User: The target is GTP cyclohydrolase 1 from Latilactobacillus sakei subsp. sakei.

Target sequence: MIEQANQQIEKDVRDILKQVGDDPERAGVLETPQRVAKMYGEVLAYQGETIFKDYKLFETEETDDDQMVMMQDIPFYSMCEHHMLPFFGQVSVAYLPANGQIIGLSKIPRLVDFVSKRLSVQENLTRDIGQILNQILKPYGVAVQVTARHMCVEMRGIKKANSQTHTTFYSGNFKTDRQLRSEFLQLLK

Starting minibinder: SDWKDELNEAREIARRAAEKGKSFEAVMFLAAAKMMLGYMENGGKEFEKFTKEEQKVWEDIRKLFQ

A model of the two together, with the target as the first chain:
Amino acid sequence: MIEQANQQIEKDVRDILKQVGDDPERAGVLETPQRVAKMYGEVLAYQGETIFKDYKLFETEETDDDQMVMMQDIPFYSMCEHHMLPFFGQVSVAYLPANGQIIGLSKIPRLVDFVSKRLSVQENLTRDIGQILNQILKPYGVAVQVTARHMCVEMRGIKKANSQTHTTFYSGNFKTDRQLRSEFLQLLK
Amino acid sequence: SDWKDELNEAREIARRAAEKGKSFEAVMFLAAAKMMLGYMENGGKEFEKFTKEEQKVWEDIRKLFQ
């Protein structure tokens, strides 16, 4: 159960505090083990889940194949599978509705949570969002852009101001039409 | 708790570890965890301010182990 795993993680974090020479009973860190354990439960909430089910589709008037719906700057956090260190940032997503189908706006952030709340790599996270949207909506195209900071980079001091990693995914008309890609990127500004 | 408090505590954990002769690698996990807690607790809503302060805290931490 998640509650039992959280209690064991609390003990582990308290032990780590001792090993780094700190006092787990001092006021500044008294609640740190509990809060870190809760954090891991939230950040890895979808670990091992393979199918995204929490979405709803709606019918609307059909549109031309170049009319984008976009949601930008969706915050996310994830855990790097290589180091078990956090990375976090923002996801922006656009799609070109086909067959008069659109997705509920609240479900795009839920898809982002589904792919990000696990041990992951940014390139796979970016691709998975795009591929799942393609499967759900069968749109004329999908565009995904992810900007993230990685703790493994930040802690080592690589580049003071702009240590951000950018990844993109394009499908359908976004892949073949440079104007649509440019329009997507311009909206991100 | 406020994300600034979490970042300040990451610095304090590192300072105490440095006083005990521990390595930068020994504190990396806890410092990153505190910064992630700060991000999740509202740092994400103030992304630019959070990231500027996070970078400064990492600079301060690195200096403790030079």

Model: All structures and binding effects discussed here are computed predictions, not laboratory measurements.

User: The first trial is M28G/E54S. Binder M28 rests on target M155, and binder E54 lies near target E154. With only these mutations, would binding remain the same?

Model: No, it is predicted to increase, making this the running best. Binder G28 hardly reaches M155, while S54 hydrogen-bonds to target R149. Replacing a repulsion between acids with a hydrogen bond plausibly helps, though neither mutation is tested alone.

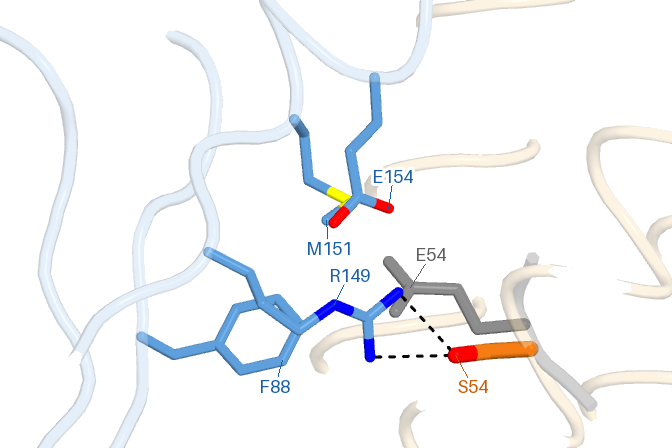
E54S is shown near target F88, R149, M151 and E154, with the old side chain gray, the new one orange and target residues blue. These views use one predicted model apiece and draw its polar contacts as dashes; the text goes by what most predictions agree on, which may be fewer bonds.

User: Binder A33 touches target V36. Should A33S be avoided?

Model: Not necessarily; it is predicted to be neutral, so the running best stands. Serine keeps that contact and hydrogen-bonds to target Y40, which may only repay the cost of taking its hydroxyl out of water.

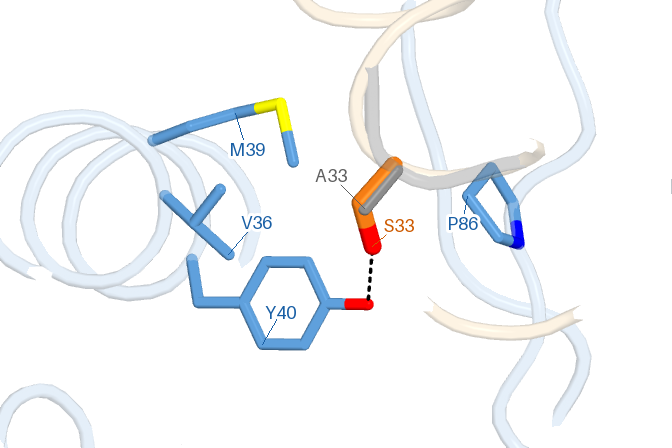
A33S is shown with target V36, M39, Y40 and P86.

User: Binder L37 lies against target R35 and M39. Is L37V better, worse or a tie?

Model: Better, by prediction, and it joins the running best. Valine keeps both contacts and adds target V36. Its shorter, branched side chain may fit more snugly against this target helix.

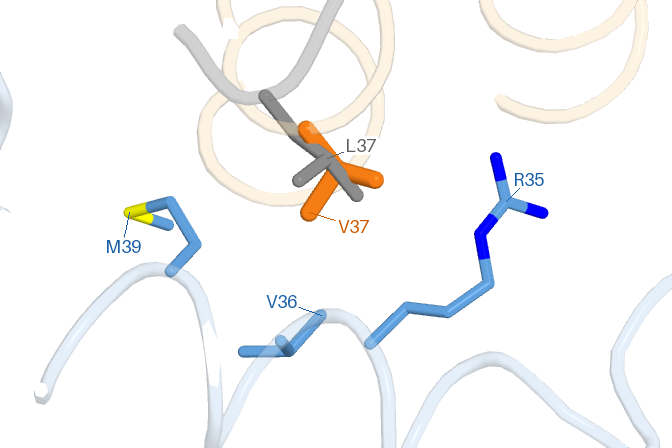
L37V is shown with target R35, V36 and M39.

User: Binder A17 touches target V20, F29 touches target I16 and Y40, F47 meets target F88, G89 and R149, and Q55 meets target E154. What happens when the binder carries A17V/F29K/F47E/Q55D?

Model: Binding probably deteriorates, so the mutations are dropped. Binder V17 still touches V20, and E47 gains a salt bridge to R149. However, binder K29 shifts to target H83 and L85, D55 sits near the like-charged E154, and binder L30 loses I16 and V20. Lost hydrophobic packing and added repulsion may outweigh the new bridge.

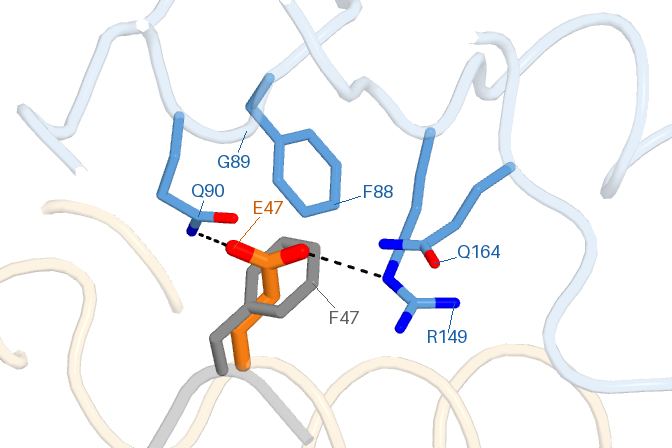
F47E is shown with target F88, G89, Q90 and R149.

User: Binder F29 contacts target I16 and Y40, while V37 contacts target R35, V36 and M39. What happens to binding in the F29P/V37L variant?

Model: It likely stays put, and so does the running best. Proline touches target L85 and M155, while leucine gives up V36. Since valine was favored earlier, the proline might be compensating, but the contacts don't settle this.

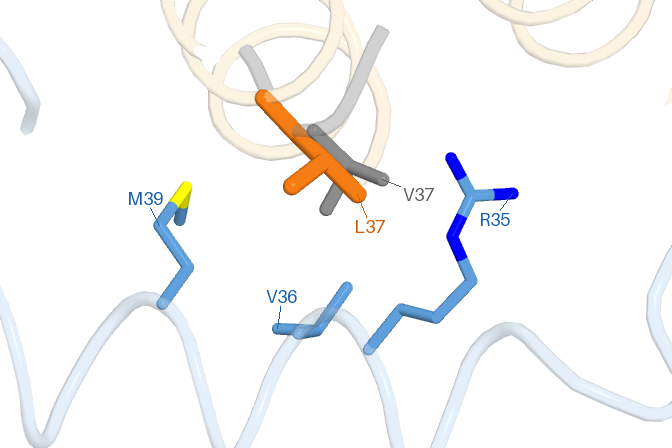
V37L is shown with target R35, V36 and M39.

User: F29Y adds a hydroxyl to the binder ring touching target I16 and Y40. If that were the only difference from the running best, would binding remain the same?

Model: Yes, it is expected to, and F29 stays. Tyrosine instead lies against target L85 and M155 and hydrogen-bonds to the backbone of target H83, apparently an even trade.

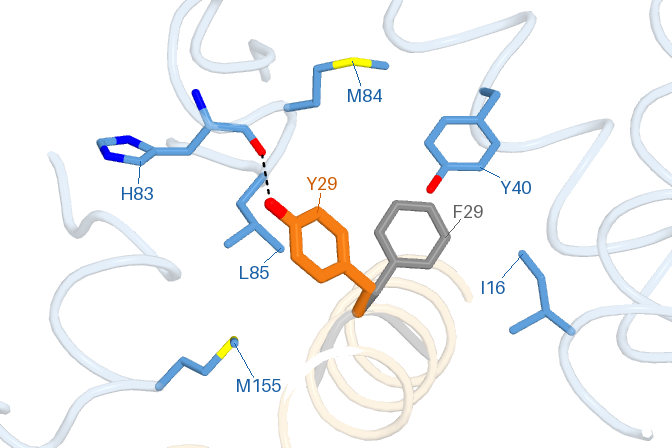
F29Y is shown with target I16, Y40, H83, L85 and M155.

User: Binder W3 has no steady partner, G28 grazes target L85 and M155, F29 touches target I16 and Y40, and K34 hydrogen-bonds to target T32 near R35. Should W3F/G28K/F29P/K34Y be avoided?

Model: Yes, predicted binding drops. Binder Y34 hydrogen-bonds to both T32 and R35, and F3 remains unengaged. But binder P29 makes only glancing contact, and K28 reaches M155 while bringing positive charge near target R156. That repulsion and looser packing may be responsible.

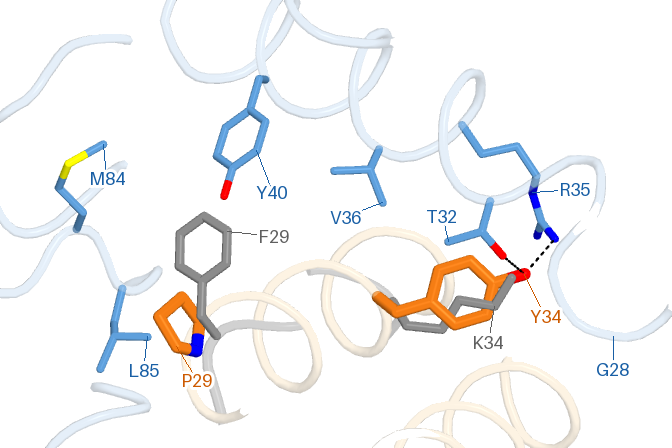
K34Y and F29P are shown with target T32, R35, Y40 and L85.

User: Binder K34 bonds to target T32, and V37 nestles against target R35, V36 and M39. How would you tag K34F/V37F: better, worse or tie?

Model: Worse, in the predictions. Binder F34 touches T32 without the hydrogen bond, and F37 keeps valine's partners. Binder A33 loses V36 and F29 loses target Y40, suggesting that the bulky rings push the helices apart.

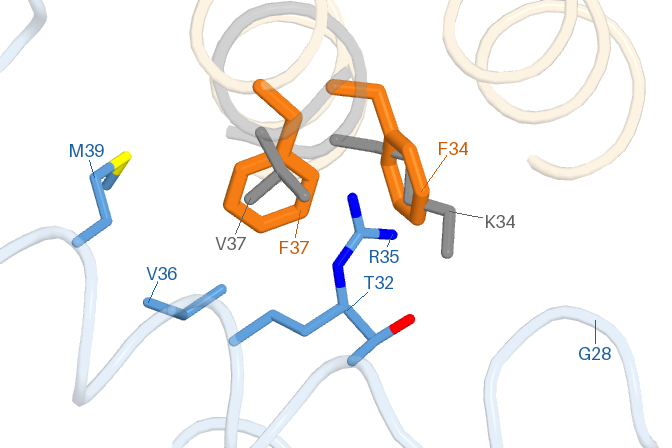
V37F and K34F are shown with target T32, R35, V36 and M39.

User: Binder V37 touches target R35, V36 and M39, and S54 hydrogen-bonds to target R149. What happens when the binder carries V37I/S54I?

Model: Binding probably weakens. Binder I37 keeps the same neighbors, while I54 exchanges the hydrogen bond for contact with target F88 and M151. Hydrophobic contact may be a poor substitute there, although extra bulk at binder position 37 could also matter.

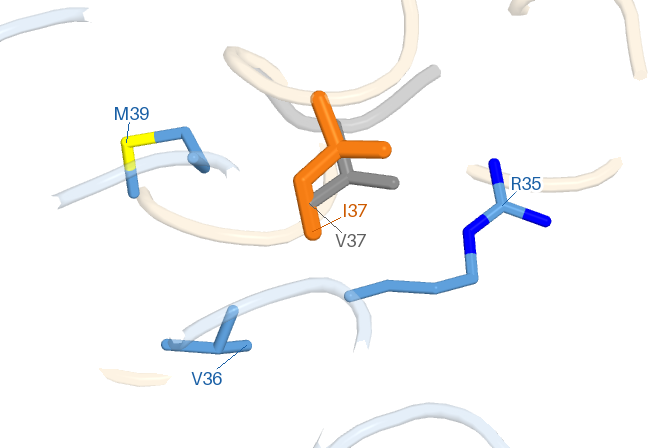
V37I is shown with target R35, V36 and M39.

User: Binder W3 makes no lasting contact with the target. What happens to binding in the W3F variant?

Model: It likely stays level, and W3 is retained. Phenylalanine has no steady partner either, as expected for a position outside the interface.

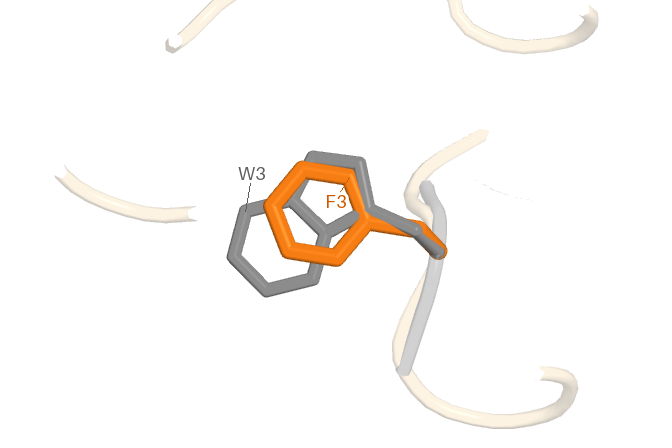
W3F is shown with no target residue close enough to draw.

User: Binder E6 rests against target R35 and forms a salt bridge with it. With E6D alone, would binding remain the same?

Model: Yes, by prediction, so the running best is unchanged. Aspartate is shorter but evidently still long enough to form the bridge.

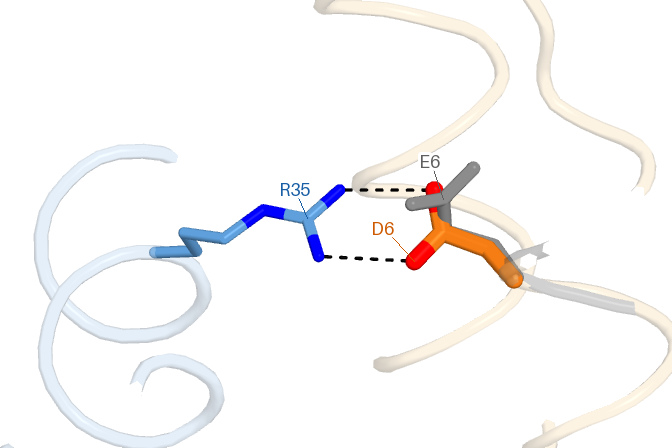
E6D is shown with target R35.

User: Binder E9 forms a salt bridge with target R26, T51 and S54 hydrogen-bond to target R149, and Q55 touches target E154. Should E9I/T51S/S54V/Q55E be avoided?

Model: Yes, predicted binding falls sharply. Binder I9 and V54 scarcely reach the target, and S51 touches R149 without a hydrogen bond. Binder E55 gains a salt bridge to R149, but that apparently cannot replace the polar links lost at both sites.

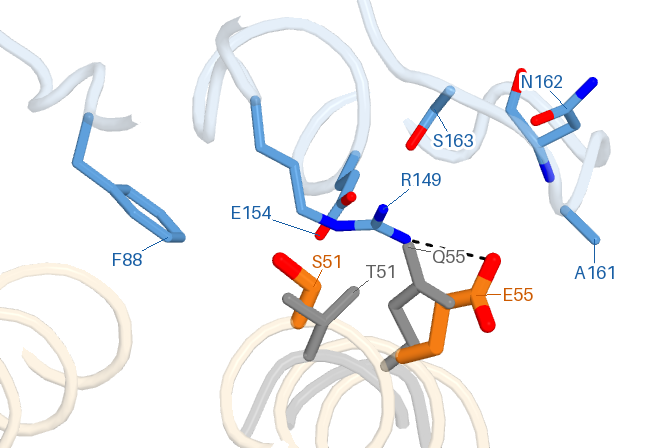
Q55E and T51S are shown with target R149, E154, A161 and N162.

User: E6R reverses the charge of the binder residue paired with target R35. Better, worse or tie?

Model: A predicted tie, and it is not adopted. Arginine puts like charge beside R35, and binder E9 loses its bridge to target R26. The contacts don't explain this tolerance, though such bridges may contribute little.

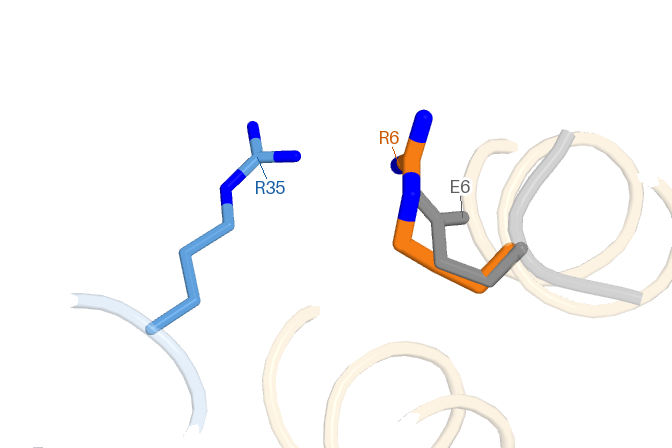
E6R is shown with target R35.

User: Binder G28 only brushes target L85 and M155, while S54 bonds to target R149. What happens when the binder carries G28I/S54E?

Model: Binding probably deteriorates. Isoleucine settles against L85 and M155, while glutamate touches target M151, loses the hydrogen bond and sits near target E154. This fits the repulsion proposed earlier, but again both positions change together.

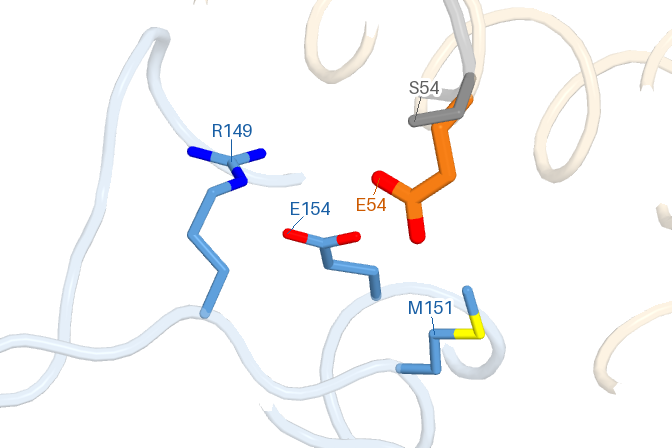
S54E is shown with target R149, M151 and E154.

User: Binder E6 pairs with target R35, V27 touches target V20, A33 touches target V36, and K34 bonds to target T32 near R35. What happens to binding in the E6D/V27A/A33S/K34V variant?

Model: It likely goes up slightly, making this the running best. Binder D6 and S33 keep their partners, while A27 and V34 only skim theirs. Removing lysine's positive charge beside R35 may help. E6D and A33S were each neutral alone, but no single mutation can be credited here.

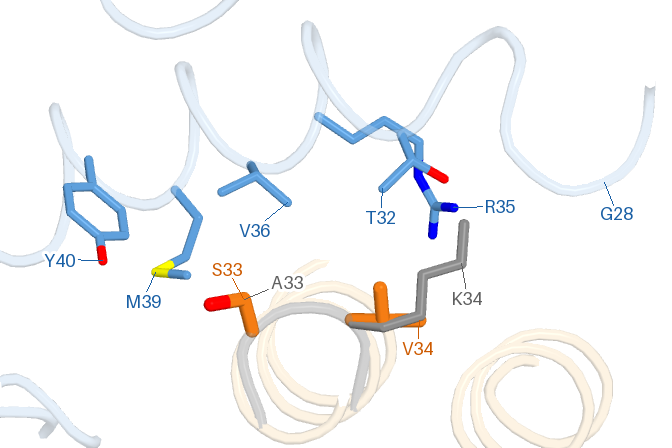
A33S and K34V are shown with target T32, R35, V36 and Y40.

User: Binder K22 touches target V20, F50 touches target F88 and M151, S54 bonds to target R149, and W58 covers target M151, E154 and M155. With K22I/F50E/S54D/W58H, would binding remain the same?

Model: No, it is predicted to decrease greatly. Binder I22 keeps V20, but E50 loses both of phenylalanine's partners, and H58 loses M151 while still hydrogen-bonding to E154. Binder D54 forms a salt bridge with R149 yet lies near E154. Stripping aromatic cover from this patch while adding acids is a plausible cause.

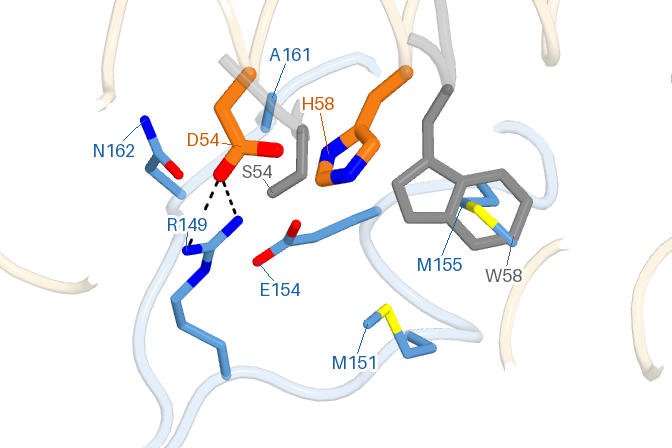
W58H and S54D are shown with target R149, M151, E154 and M155.

User: Which design is best overall, and what does this target want from a binder?

Model: The best carries E6D/V27A/M28G/A33S/K34V/L37V/E54S. It is predicted to bind far better than the starting design, and its interface is modelled with confidence.

Final sequence: SDWKDDLNEAREIARRAAEKGKSFEAAGFLAASVMMVGYMENGGKEFEKFTKESQKVWEDIRKLFQ

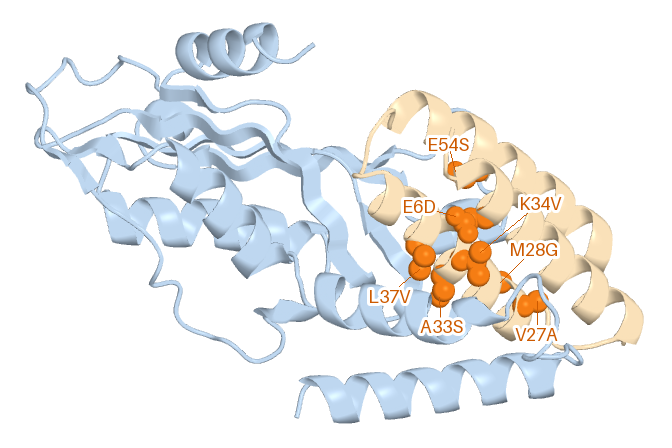
The final complex is shown with the target pale blue, the binder pale orange and side chains that differ from the start as orange spheres.

The predictions favor a hydrophobic face on the binder's second helix, where F29, L30, M36, V37, Y39 and M40 cover a target surface including I16, V20, V36, M39, Y77 and F88. Compact valine suits binder position 37, and variants with isoleucine or phenylalanine there fare worse, though alongside other mutations. Position 29 also accepts tyrosine.

On the binder's third helix, they favor aromatic F47, F50 and W58 over target F88, M151 and M155, with the small hydroxyl side chains of T51 and S54 bonding to target R149. Binder positions 3 and 6 tolerate the substitutions tried.

Judging from combined mutations, the predictions argue against acidic or branched hydrophobic residues at binder position 54, bulky residues at 28 and 34, and charged replacements for the phenylalanines at 29, 47 and 50.